# Designing a minibinder for ribosomal protein uL23

The target is the bacterial large ribosomal subunit protein uL23.

Target sequence: MSDTFIIKKPWITEQSTDLSKIGQYVFIVQKNATKPEVKKAIHEIYKVDVTAVNIVNRPAKQKRMGQRYGTQQGYKKAIVTLKKGQKIDLT

Starting binder sequence: EDFLERIEIILEILQSIFDILRKLLFEYLEENGGDNEEGRQFLAELVIAEDYLEEAYDDFEDFVEEEEEDQ

The two are predicted to dock like this:
Amino acid sequence: MSDTFIIKKPWITEQSTDLSKIGQYVFIVQKNATKPEVKKAIHEIYKVDVTAVNIVNRPAKQKRMGQRYGTQQGYKKAIVTLKKGQKIDLT
Amino acid sequence: EDFLERIEIILEILQSIFDILRKLLFEYLEENGGDNEEGRQFLAELVIAEDYLEEAYDDFEDFVEEEEEDQ
Repeated sequence: MSDTFIIKKPWITEQSTDLSKIGQYVFIVQKNATKPEVKKAIHEIYKVDVTAVNIVNRPAKQKRMGQRYGTQQGYKKAIVTLKKGQKIDLT
Repeated sequence: EDFLERIEIILEILQSIFDILRKLLFEYLEENGGDNEEGRQFLAELVIAEDYLEEAYDDFEDFVEEEEEDQ
């Protein structure tokens, strides 16, 4: 029924590192994940209170790769906002 | 021809504007302790908007490349 691996991995970029300094964290999540599922999973994994989850879908699309076309893989990102004063250590 | 070039320029300007807005808002929030929940939500929405704009730009470039190769 429930999948305990809703959260695949943290998404680490310059942008997401900046967000973490103000209590926002970006994760790659399962493509069928919902905001409540992400919120619950983060709370259970990291023991923090989540106030908001924002979902970004990046669908798969055909992309040019030299003289051929390939498929650029899609993914779903979740931007997780924590209760003020809380943080996640992704080190 | 000229239409496609205009669209590309506009898309690049939009990307620059969103990048500047995101960085300015991040700096403001960081300097003020990062506990403004409405500001953090706005920042999250800017990140989402930038991601979709980048996708649209990628799609546009693919469209232009196909037009040039089909001729």

Every structure and every effect on binding described here is a computational prediction, not a measurement.

## Contacts along the two binder helices

True or false: the R22H, E37Q, Y52F mutant binds less tightly than the baseline, the best design so far (here the starting binder).

Prediction: True, far less tightly. In the baseline, first-helix R22 rests against target Q15, while second-helix E37 hydrogen-bonds to target T51 and Y52 only grazes the surface. The mutant has no reliable modelled pose, so the contacts cannot show which edit matters.

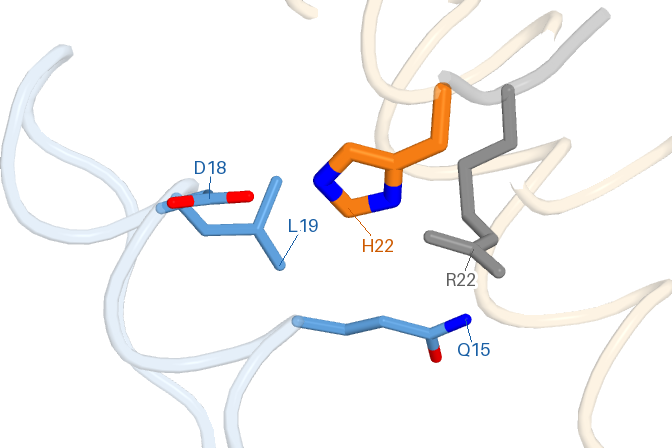
R22H near target Q15, D18 and L19, with the old side chain gray, the new one orange and target residues blue. The close-ups each come from a single predicted structure, whose polar contacts are dashed; the text follows the consensus of the predictions, so the two can differ.

After I48L, E50D and D59K in the second helix, how well does the binder bind?

Prediction: Probably about as well as before, and the baseline stays. Binder L48 keeps isoleucine's packing on target N54 and V56 and also reaches I55 and I79. The shorter binder D50 loses the hydrogen bond to target Q15, and reversing the charge at 59 removes a salt bridge to target K61. Gains and losses may cancel.

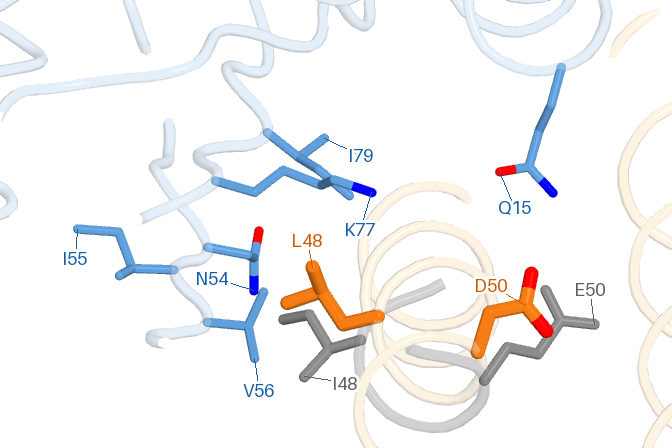
I48L and E50D with target Q15, N54, I55, V56, K77 and I79.

Does the binder attach better with R40M, Q41I and E69Y?

Prediction: No, it attaches less well, and its placement is uncertain. In the baseline, second-helix R40 hydrogen-bonds to the backbone of target I22 and L82, which methionine's side chain cannot do. Binder Q41 hydrogen-bonds to target N54, and binder E69 pairs with target R64. Losing these polar links together plausibly explains the decline.

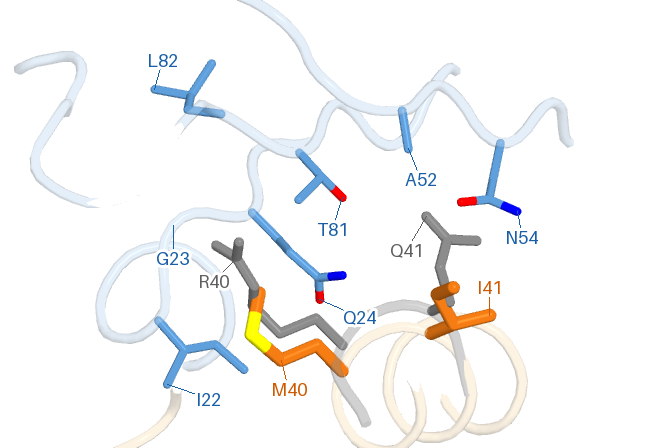
R40M and Q41I near target I22, Q24, N54 and L82.

Compare the R22Q, F26N, D58E mutant with the baseline: which binds more tightly?

Prediction: The baseline, by a wide margin; the mutant finds no convincing pose. Binder F26 covers D18, K21 and I22 on a target helix, and a small polar asparagine probably covers them poorly. Binder R22's contact with target Q15 is also at stake, whereas binder D58 has little contact to lose.

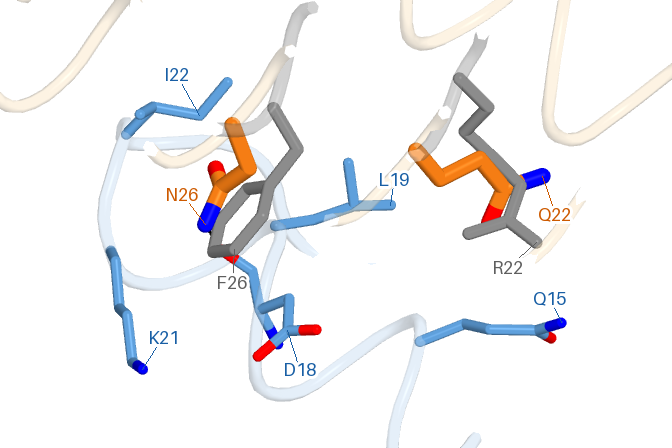
F26N and R22Q beside target Q15, D18, L19, K21 and I22.

Do E37T, R40Y and L43Q compromise binding?

Prediction: Yes, binding is weaker and the pose doubtful. Binder L43 sits against target L19, a nonpolar partner likely to suit glutamine poorly. Tyrosine cannot reproduce binder R40's spread of hydrogen-bond donors, and threonine at 37 may be too short to reach target T51. Any of these could contribute.

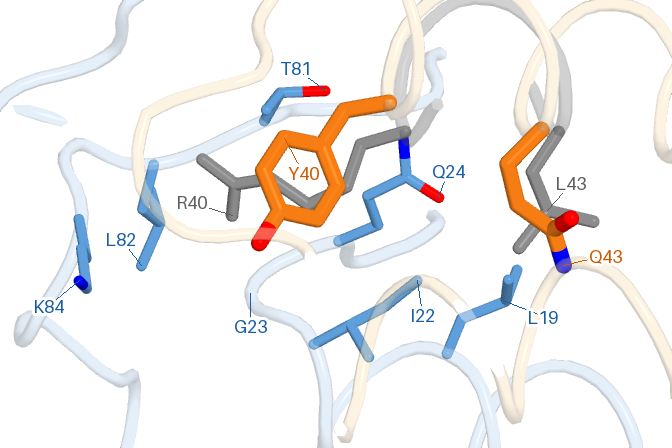
R40Y and L43Q near target L19, I22, Q24 and L82.

Do R22N, R40L and D51G undermine what the baseline does well?

Prediction: Yes, severely, leaving no dependable pose. Second-helix D51 forms salt bridges with target R58 and K77; glycine removes that charge and tends to loosen helices. Leucine lacks binder R40's side-chain donors, and asparagine shortens the reach of position 22 toward target Q15. The separate costs are unknown.

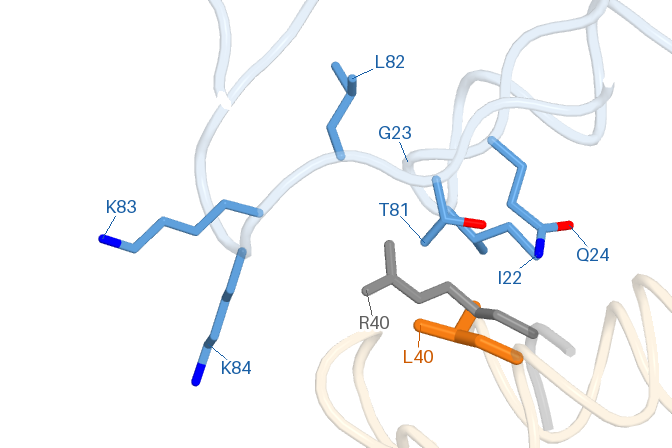
R40L near target I22, Q24 and L82.

## The central patch and the binder's tail

True or false: the L43H, D51Q, D62W mutant binds less tightly than the baseline.

Prediction: True, much less tightly, with no trustworthy placement. Glutamine suits a helix but lacks binder D51's negative charge for target R58 and K77. Histidine puts a polar ring where binder L43 meets target L19. Binder D62 only brushes target K63, so the effect of tryptophan there is unclear.

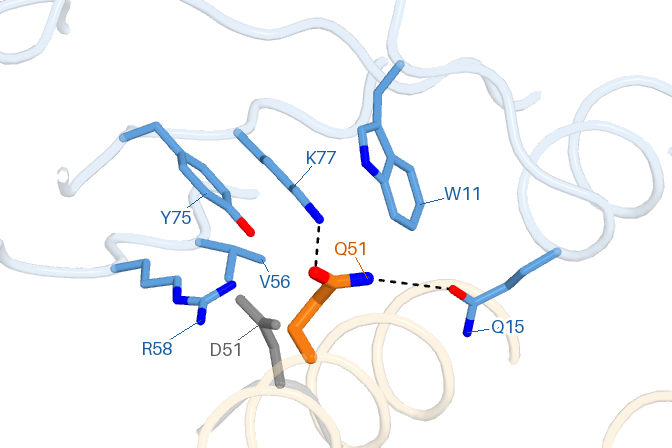
D51Q near target V56, R58, Y75 and K77.

After L14I, A44V, D62N and E69A, how well does the binder bind?

Prediction: Probably better than before, and this mutant becomes the baseline. Binder V44 meets the same target strand residues as alanine, N54 and I79, perhaps filling the space more snugly. Binder A69 gives up the salt bridge to target R64, but binder E66 now makes one. Binder N62 touches the target only lightly and I14 has no lasting contact. No single edit can take the credit.

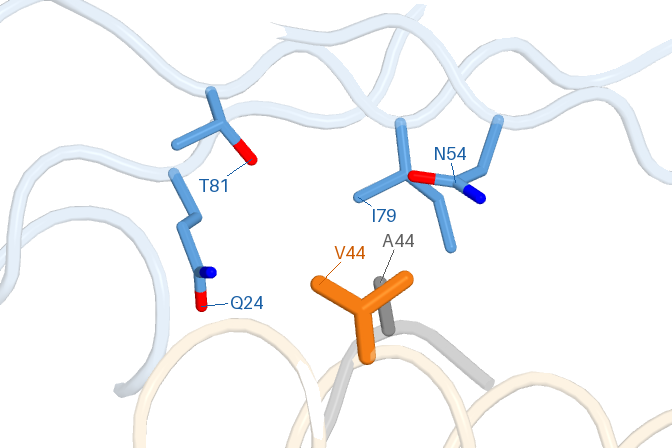
A44V with target Q24, N54, I79 and T81.

Does the binder attach better with V47H, I48W, E66D and A69W?

Prediction: No, far less well, and no clear pose emerges. Binder V47 nestles against target Q15, L19 and I79, while binder I48 lies on target N54 and V56. Rings may crowd this central patch. In the tail, shortening binder E66 could disturb its bonds to target R64 and Y69, and A69W adds bulk nearby.

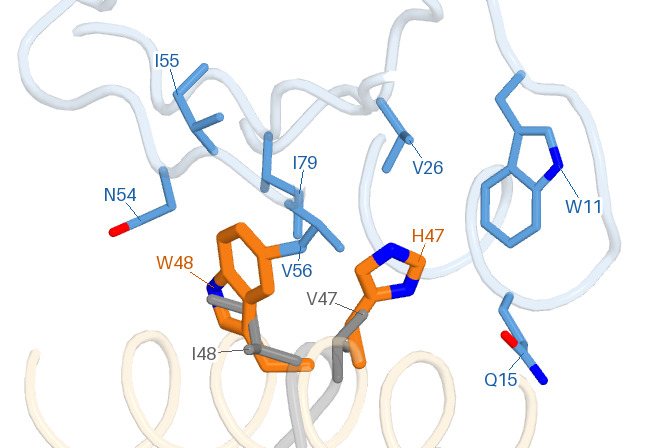
V47H and I48W near target Q15, N54, V56 and I79.

Which binds more tightly, the L29Q, D35T, R40N mutant or the baseline?

Prediction: The baseline, by far; the mutant cannot be placed reliably. Binder L29 and R40 both lean on target I22, and the backbone of loop residue D35 hydrogen-bonds to target K84. Glutamine makes position 29 polar, and asparagine is probably too short to span arginine's backbone partners. R40 again looks important, although it never changes alone.

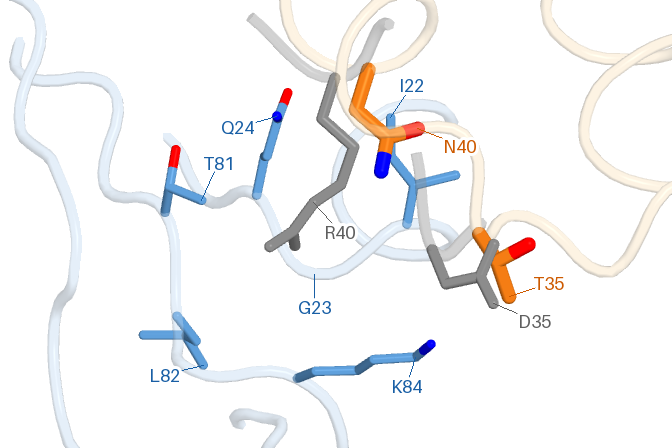
R40N and D35T near target I22, Q24, L82 and K84.

Do R22I, Q41N, N62D and E65F compromise binding?

Prediction: No, the mutant roughly matches the baseline, which stays. Binder D62 gains a salt bridge to target K63, and binder F65 packs against target R64. Meanwhile, isoleucine at 22 loosens contact with target Q15, position 41 stays marginal, and binder D35 and E66 lose hydrogen bonds. Arginine at 22 therefore seems dispensable in this combination.

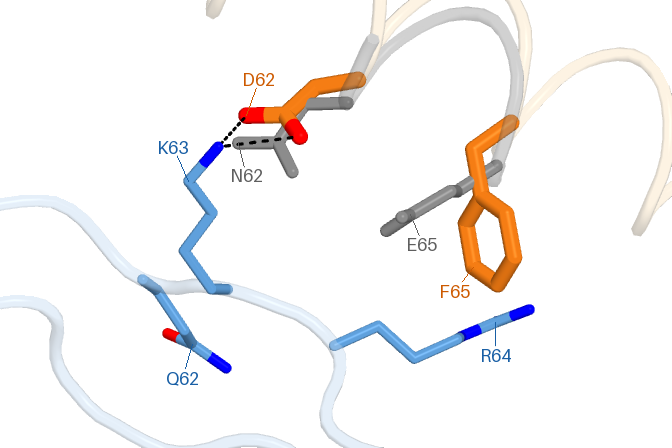
N62D and E65F with target Q62, K63 and R64.

## The polar edges and the helix-to-helix contact

Do E37V, Q41H, E54L and D59L undermine the baseline's hold?

Prediction: Yes, greatly, and the pose becomes unreliable. Binder E37 and Q41 make only glancing contact in this baseline, but binder E54 and D59 pair with target R58 and K61. Leucines can form neither salt bridge. The D59K mutant held level without the K61 bridge, so that loss alone is an unlikely explanation.

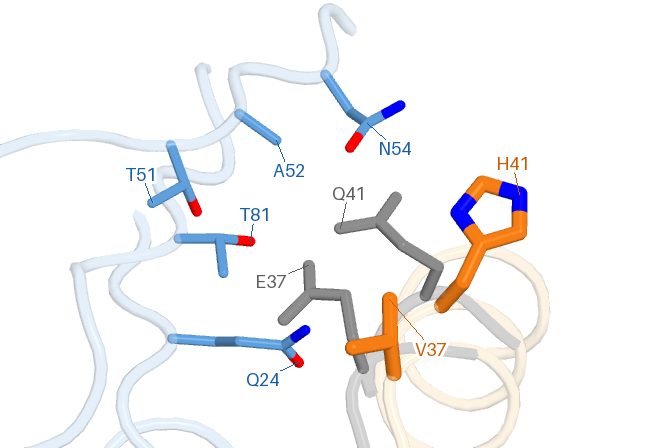
Q41H and E37V near target Q24, T51, A52, N54 and T81.

True or false: the E30N, V44L, D59Y mutant binds less tightly than the baseline.

Prediction: True, by a large margin, with no credible pose. Binder position 44 accommodates alanine or valine against target N54 and I79, but the longer leucine may push the surfaces apart. Tyrosine at 59 also forfeits the salt bridge to target K61, while binder E30 only skims target K21 and I22. Crowding remains an inference.

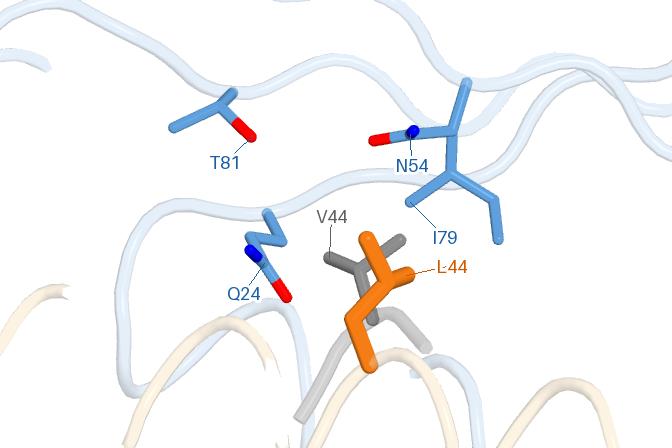
V44L with target Q24, N54, I79 and T81.

After D19R, F26I and D35Y, how well does the binder bind?

Prediction: Probably better than before, so these edits are carried forward. Binder R19 makes a new salt bridge to target E14. Binder R22 now pairs with target D18, and binder K23 with both acids, suggesting that a positive first helix complements this patch. Binder I26 keeps packing on target D18 and K21, though not I22. Binder Y35 trades a backbone hydrogen bond for packing on target K84.

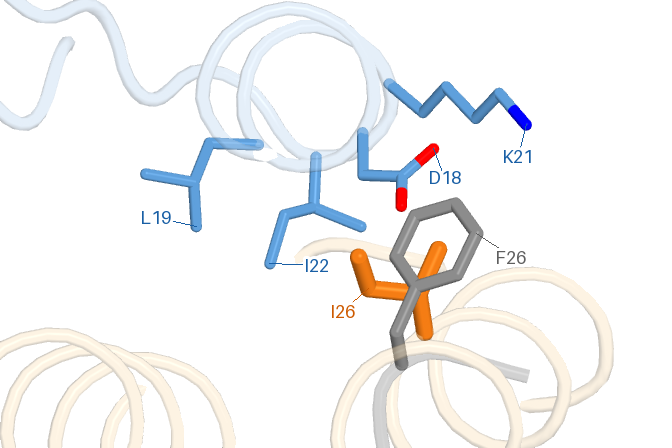
F26I beside target D18, L19, K21 and I22.

Does the binder attach better with E30S, D51G and D59A?

Prediction: No, it attaches less well. Binder position 51 loses its hydrogen bond to target Q15 and its salt bridge to target K77, and serine at 30 largely withdraws from target K21. Binder A59 releases target K61, although binder D58 takes over that bridge. The uncompensated loss at 51 is a reasonable suspect.

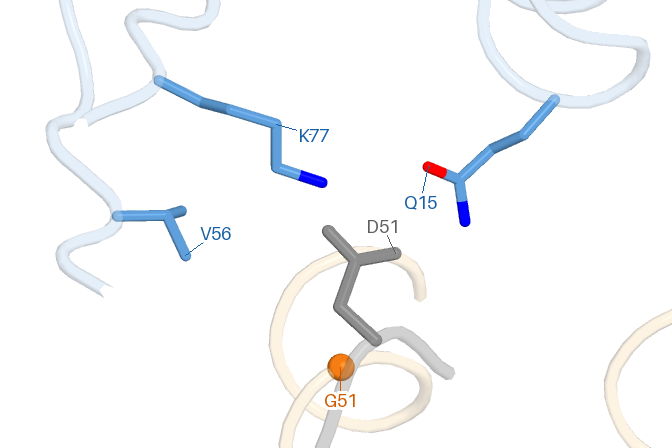
D51G with target Q15, V56 and K77.

Compare the D2P, E8R, E65A mutant with the baseline: which binds more tightly?

Prediction: The mutant, which becomes the baseline. Binder A65 settles against target R64, which glutamate only brushed. Positions 2 and 8 have no steady target contact before or after, so the contacts explain little. Effects on the binder's own helix or overall charge are possible.

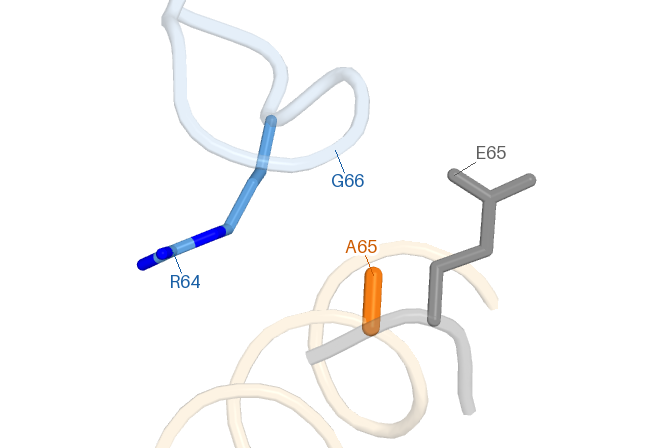
E65A with target R64 and G66.

Do E5D, E30V and L43V compromise binding?

Prediction: No, they improve it and are kept. Binder V30 packs on target K21 as glutamate did, now with a nonpolar side chain. The smaller binder V43 retains target I22 but leaves L19, and binder I26 now reaches both, suggesting a repacking around the target helix. Binder position 5 stays off the interface.

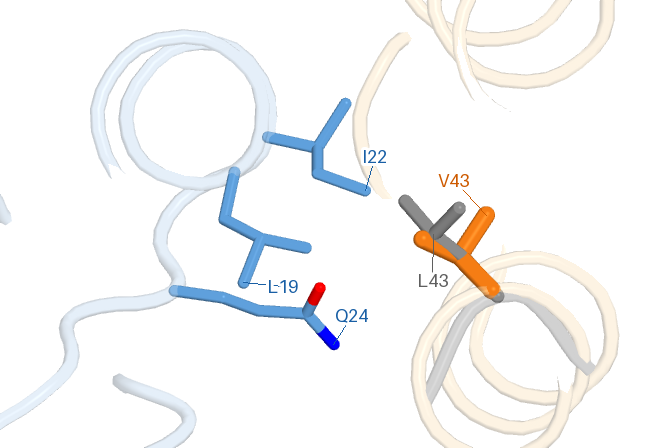
L43V with target L19, I22 and Q24.

## What uL23 wants from a binder

The best design carries L14I, A44V, D62N and E69A; D19R, F26I and D35Y; D2P, E8R and E65A; and E5D, E30V and L43V. It is predicted to bind far better than the starting binder, with a confidently modelled interface.

Final binder sequence: EPFLDRIRIILEIIQSIFRILRKLLIEYLVENGGYNEEGRQFVVELVIAEDYLEEAYDDFENFVAEEEADQ

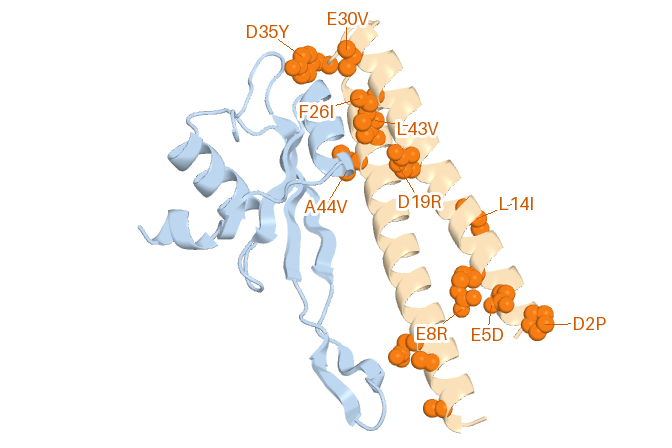
The final complex, with the target pale blue, the binder pale orange and side chains that differ from the start as orange spheres.

Because the edits come in groups, these preferences are inferences. The predictions favor compact nonpolar side chains at binder positions 26, 29, 30 and 43, over target L19, K21 and I22. They favor valine at 44, against target N54 and I79, and at 47, against target Q15 and L19. Binder R40, with its hydrogen bonds to the target backbone, appears worth keeping, since every mutant lacking it fares worse.

Around this core, the predictions favor complementary charge. Binder R19, R22 and K23 face target E14 and D18. Binder D51 pairs with target K77, and binder E54, E55, D59 and E66 meet target R58, K61 and R64, with D59 apparently replaceable.

The predictions argue against polar side chains at binder positions 26, 29 and 43, extra bulk at 44, rings at 47 and 48, and removing the charge at 40 or 51.